Q: What surface of the target does the binder cover? Here are the two sequences.

Target, a YhcH/YjgK/YiaL family protein from the Rhizobium/Agrobacterium group: MITGSLHHWQFYRATLPACIISAIEAVTALDLPNLPTGRHEIDGEDIFLLIQELSTKPANQLRPEAHRRYIDIQILLEGREAYGVAFPDPHLVPIDDRLETQDIAFYPARPSEYSVELSADDFIVFFPGEFHRPCCEIGAPLAIRKAVIKIDARLLASH

Starting minibinder, 87 residues: SQLNQLIAFAVLARTYFDNGDLRRARFYSRFVLLGLKMKAPEIKKRKEEGEEEEDEEEEEEKKKIMKELKKAVKKLEKEMEERAKKQ

Co-folded model of the target and the binder:
């Protein structure tokens, strides 16, 4: 998991994987407020961009999830969003496993879960297997807009 | 400006293509095309806000640049397709 802010990440961007740097830079060069919601293909199934408009909900109405194939780069564009996060646990059994068809599995809540709060222009990166509960409210329901960059994790190995 | 960033990405796309990195070349060329699609609403928005007289000459220059940039990137994508067939 990597957390950062588009206002400050220049201090450490050179330490990030090149594919993550390139994806954040290219997406932030777009006119994101005017980009339609939905999926935008960048490089076939290897890299794509999702523009989402959602309402935050109480954490207990949301399911923690993890992915197998894609790295998630979550960039908050408008509003505020919290993520429930926990360290990976290879013994944790999913309650709803859709990894083969949708690259997602859902998990029970964990006592070790902690919250990470994002404001506009904050970002968070989840690697495959990293537990996260997105779209959590901070005090009250709020409309949010975010960009989600999906990068096939095999691209980390192409040095 | 966003237009200058798109020009820089087109240069990067050409550079990666010349170095044989078709994946990165395609990556940047796709962002240029996506960004050019979005520029038309931005130009229209400025015109609607009453900046017409000062912006008309600049607006035509930007449209010309965007057209040439789109043409250059589409030519590059065609070249990338041709090289991929030979490999």

A: It covers a largely nonpolar patch formed by the target's helical Ala26 and Val27, loop residue Leu30, and strand residues Ile42 and Ile47, bordered by the acidic Asp31, Asp43 and Asp46. The binder's second helix makes most contacts, helped by its first. All structures and binding effects here are computed, and none is measured.

Q: What happens when the binder takes F27R, Y28V and F31D?

A: The set is predicted to be severely damaging. Both phenylalanines originally pack against the target's Ala26 and Ile42, while binder Tyr28 grazes target Ser22. The mutant has no reliable placement, perhaps because two charges now face a nonpolar patch.

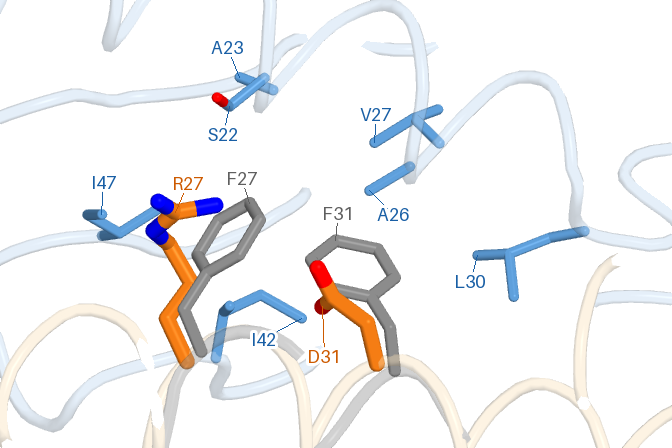
F27R and F31D overlaid on the earlier pose near target Ala26 and Ile42, with old side chains gray, new ones orange and target residues blue. These views use one predicted model apiece and draw its polar contacts as dashes; the description keeps to bonds found in a majority of the models.

Q: And Q5I with R26D?

A: This design underperforms badly in silico. Binder Gln5 rests on target Ala29, and binder Arg26 forms a salt bridge with target Asp43. No dependable pose remains, plausibly because aspartate turns that attraction into repulsion.

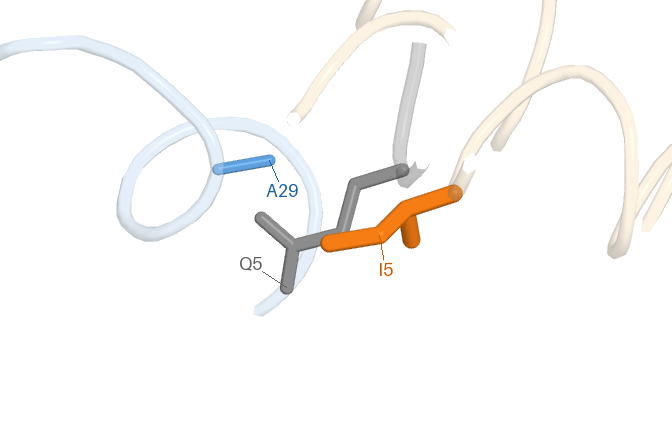
Q5I beside target Ala29.

Q: What about R24D, F27R and R30K?

A: They are predicted to be neutral and are not kept. The pose shifts: binder Arg27 trades the phenylalanine's packing for salt bridges with target Asp43 and Asp46. Binder Lys30 pairs with Asp43, whereas the arginine lay against target Ile42, and binder Asp24 just brushes target His159. So F27R can be accommodated, apparently by reaching the acidic rim.

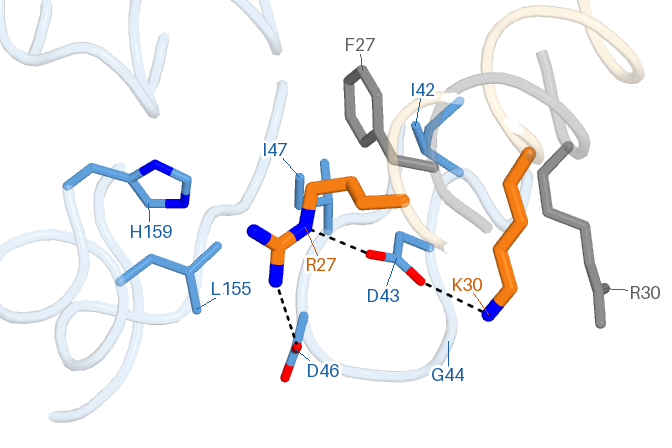
F27R and R30K near target Ile42, Asp43 and Asp46.

Q: How do Q5M and F9H fare in the first helix?

A: They are predicted to be deleterious. Both original residues touch target Ala29, and binder Phe9 also covers target Ala26. The new complex cannot be placed with confidence; polar histidine may suit those methyl groups poorly.

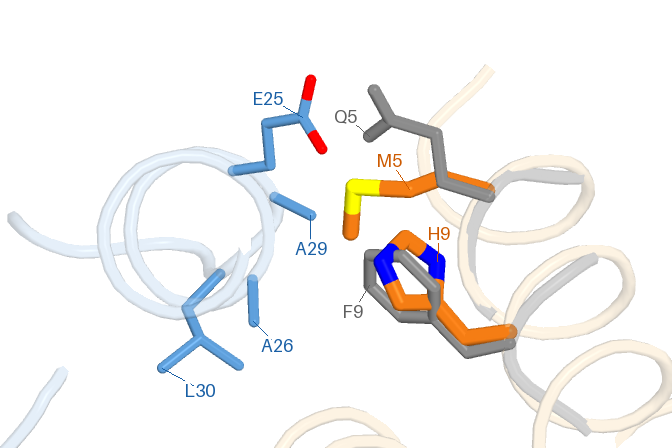
Q5M and F9H overlaid on the earlier pose by target Ala26 and Ala29.

Q: What do Q2W, R23E and R26K do?

A: A heavily damaging effect is predicted, with no settled binding mode. Originally, binder Gln2 touches target Asp31, binder Arg23 pairs with target Asp43 and Asp46, and binder Arg26 also pairs with Asp43. Glutamate facing those acids is a plausible culprit, though not an isolated one.

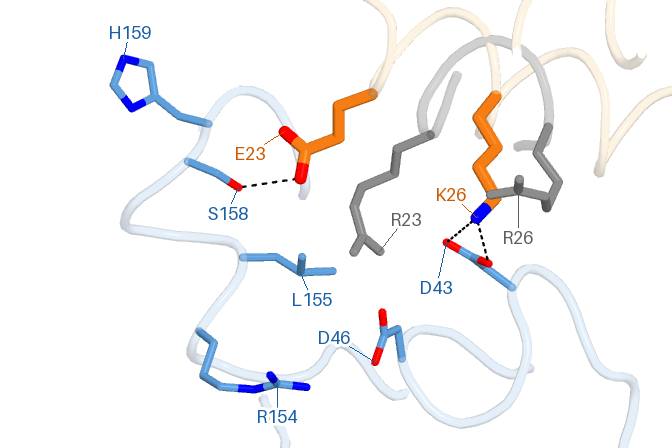
R23E and R26K near target Asp43, Asp46 and Arg154.

Q: And F31M, L34Q and G35M?

A: The trio is predicted to be strongly deleterious. All three starting residues meet target Leu30, the glycine only faintly, and the mutant's position is uncertain. Glutamine may weaken the nonpolar packing, or methionine may crowd the space glycine leaves.

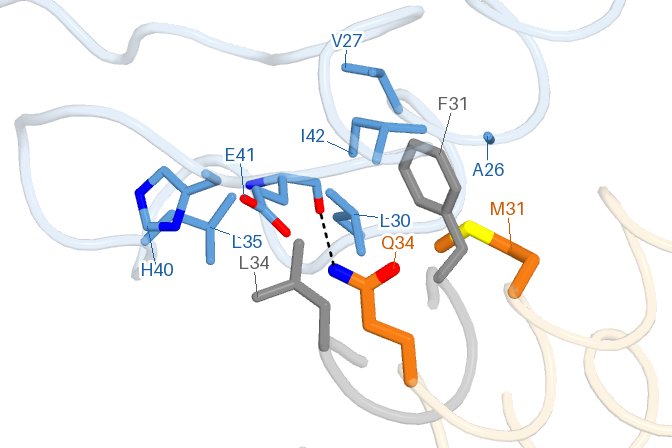
F31M and L34Q around target Leu30 and Ile42.

Q: What of R24K, L34K and M38A?

A: In silico, this design underperforms by a wide margin and finds no convincing pose. Binder Arg24 has no steady contact to lose, but binder Leu34 and Met38 both cover target Leu30. Charging one and shortening the other probably strips that cover away.

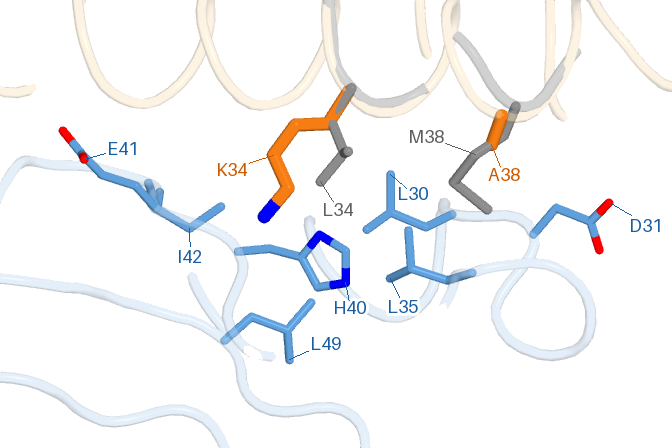
L34K and M38A overlaid on the earlier pose near target Leu30 and Leu35.

Q: How about F9L with L34F?

A: The pair is predicted to be advantageous and becomes the working design. Where leucine reached only target Leu30, binder Phe34 also meets His40, Ile42 and Leu49 on the target's strands. Binder Leu9 keeps target Ala26 but releases Ala29. The pose shifts, costing binder Arg23 its salt bridges. The ring's broader packing may explain the gain, although the two mutations are not separated.

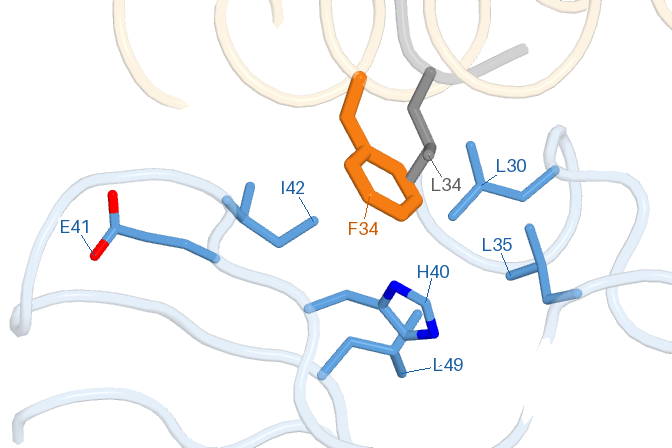
L34F among target Leu30, His40, Ile42 and Leu49.

Q: What follows from L12V and F31V?

A: This outperforms the working design in silico and replaces it. Binder position 12 makes no steady target contact either way. In the shifted pose, binder Phe31 touches target Ala26, Ile42 and Ile47; valine instead contacts Ala26 and Leu30. Binder Phe27 and Tyr28 also settle onto Ala26, suggesting that a compact side chain lets its neighbors approach.

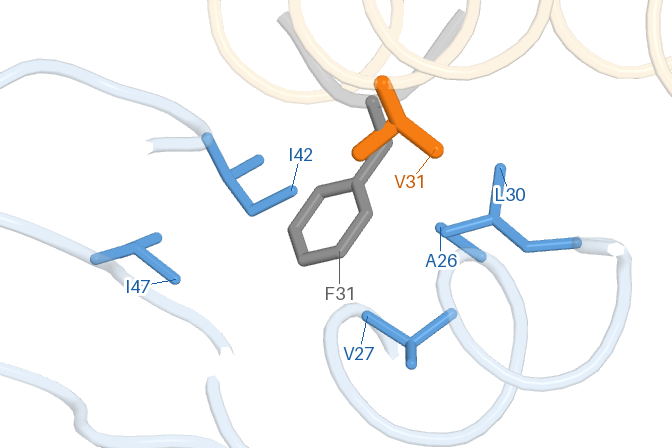
F31V near target Ala26, Leu30 and Ile42.

Q: And Q2Y, Y16A and F27L?

A: They are predicted to be beneficial, and all are carried forward. Binder Tyr2 trades glutamine's hydrogen bond to the target Asp31 backbone for added packing on target Leu30, while binder position 16 stays off the interface. Binder Leu27 retains only target Ser22 and Ala23 from the phenylalanine's wider footprint. Meanwhile, binder Arg24 gains a hydrogen bond to Ser22 and a salt bridge with target Glu25, which may offset the lost packing.

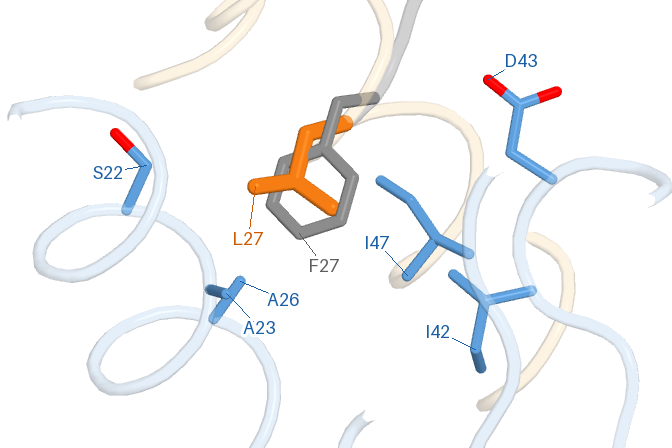
F27L beside target Ser22, Ala23 and Ala26.

Q: What is the effect of L6Y, P41A and E52M?

A: An advantageous effect is predicted, making this the working design. Binder Tyr6 packs against target Leu30, which leucine hardly reached. Binder Lys39 gains a salt bridge with target Asp31, although binder Tyr2 loses its contacts. The other two mutations make no steady target contact; replacing proline might stabilize the second helix, but the credit cannot be divided.

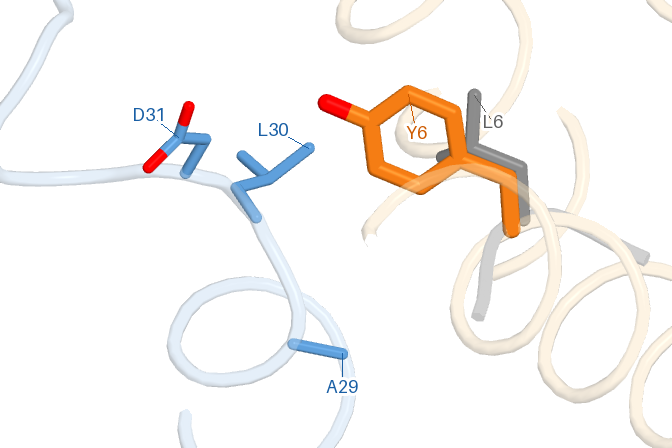
L6Y next to target Ala29, Leu30 and Asp31.

Q: What about R23Q, Y28W and E42K?

A: The combination underperforms in silico. Binder Gln23 keeps arginine's hydrogen bond to the target Leu155 backbone but loses its packing. Binder Trp28 lacks tyrosine's hydrogen bond to target Glu25 and its contact with Ser22. Binder Lys42 turns a repulsion with target Asp31 into a salt bridge, yet binder Tyr6, Leu9 and Val31 all lose contacts, which seems to matter more.

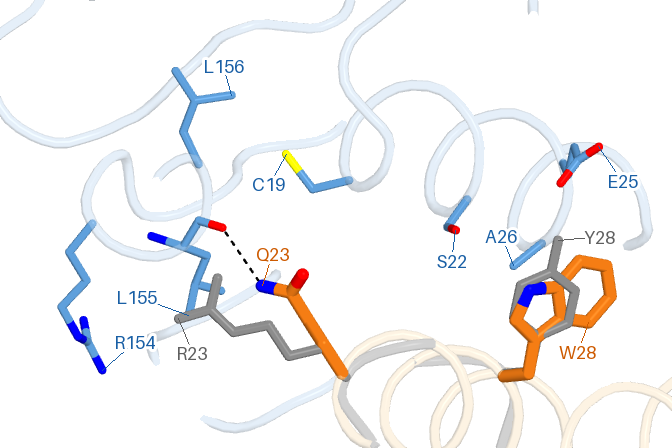
Y28W and R23Q near target Ser22, Glu25 and Leu155.

Q: And R23K with M80I?

A: These are predicted to be tolerated, without displacing the working design. At binder position 23, lysine hydrogen-bonds to the backbone of target Ser158 instead of Leu155, apparently an even exchange. Binder position 80, in the third helix, stays clear of the target.

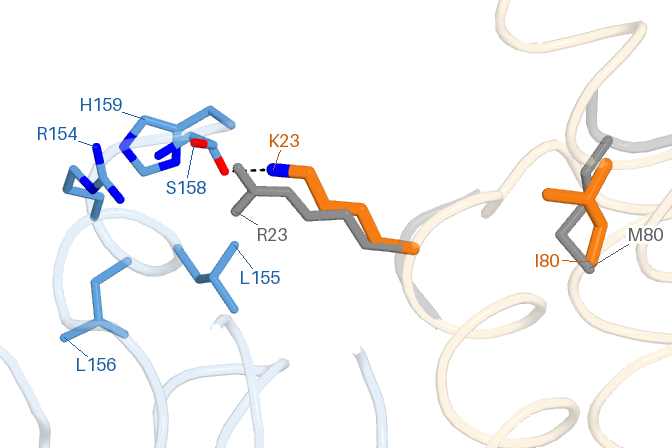
R23K and M80I, with target Leu155 and Ser158 drawn.

Q: How do R30N and V31G turn out?

A: They are predicted to be highly deleterious. In the working design, binder Arg30 hydrogen-bonds to the target Ile42 backbone, and binder Val31 sits against target Ala26, Val27 and Leu30. The mutant's placement is unresolved. Asparagine may be too short, while glycine removes packing and tends to destabilize helices.

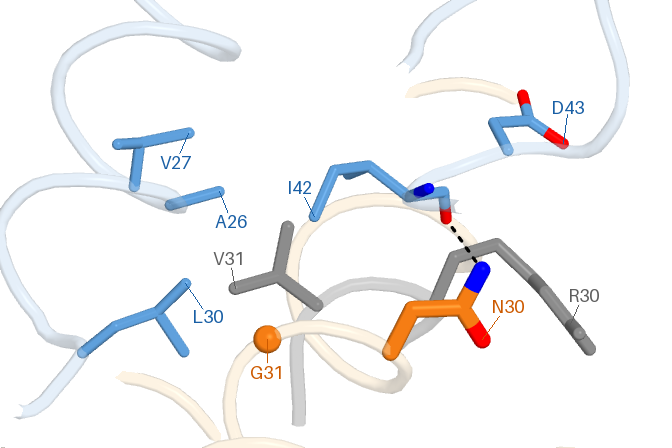
R30N and V31G near target Ala26, Leu30 and Ile42.

Q: What about R26H and R30Y?

A: The prediction is severely damaging, with no trustworthy pose. Both binder arginines lie against target Asp43, with Arg26 forming a salt bridge. Mostly uncharged rings probably cannot replace long, positive side chains at this acidic edge.

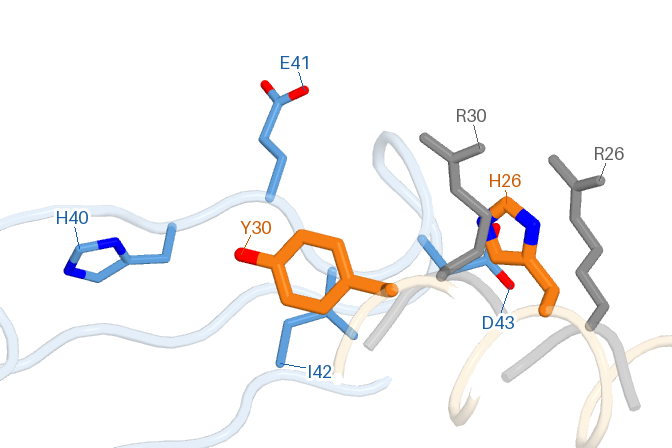
R26H and R30Y by target Ile42 and Asp43.

Q: And K75E with E81K?

A: The swap is predicted to be neutral and is not adopted. Both positions lie in the binder's third helix, without steady target contacts before or after. Binder Phe34 loses its contact with target Leu49, with no evident cost.

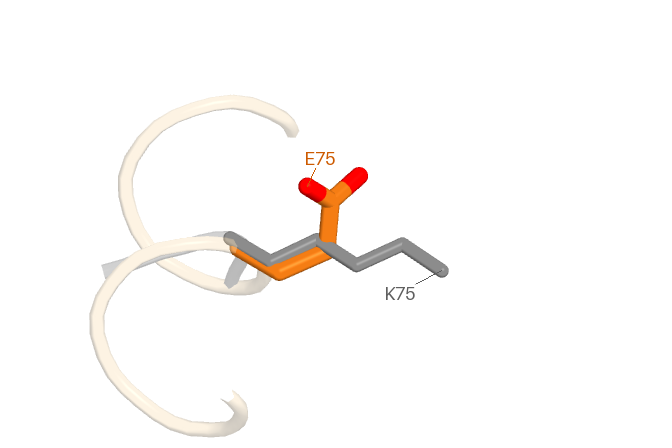
K75E, with no target residue close enough to draw.

Q: Which design is best overall?

A: The working design that combines Q2Y, L6Y, F9L, L12V, Y16A, F27L, F31V, L34F, P41A and E52M. It far outperforms the start in silico, with a confidently modelled interface.

Its sequence: SYLNQYIALAVVARTAFDNGDLRRARLYSRVVLFGLKMKAAEIKKRKEEGEMEEDEEEEEEKKKIMKELKKAVKKLEKEMEERAKKQ

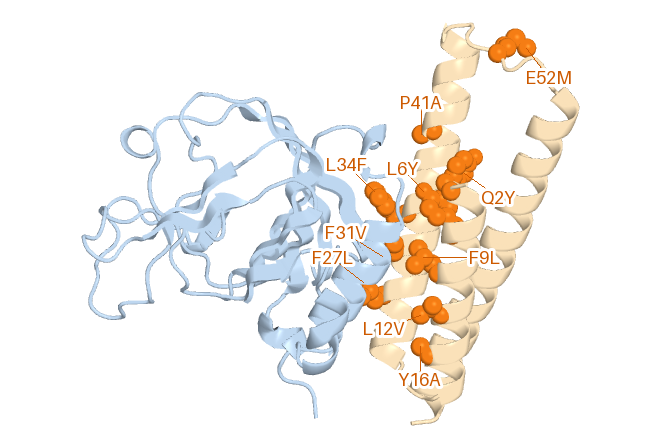
The final complex, with the target pale blue, the binder pale orange and side chains that differ from the start as orange spheres.

Q: What does this target want from a binder?

A: The predictions favor a nonpolar center with well-matched sizes: an aromatic ring at binder position 34 reaching target Leu30, Ile42 and Leu49, compact Val31 over target Ala26 and Val27, and Leu27 by target Ser22 and Ala23. The binder's Tyr6, Leu9, Tyr28 and Met38 extend that packing.

At the rim, they favor long, positive side chains: binder Arg26 and Arg30 near target Asp43, Arg24 near target Glu25, Lys39 near target Asp31, and arginine or lysine at binder position 23.

Because the mutations come in groups, the cautions are inferences. On the binder, the predictions argue against polar or charged residues at 34, aspartate or glycine at 31, an acid at 23, and losing the positive charge at 30. They also disfavor replacing Arg26, since every design that does so fares much worse, even with lysine.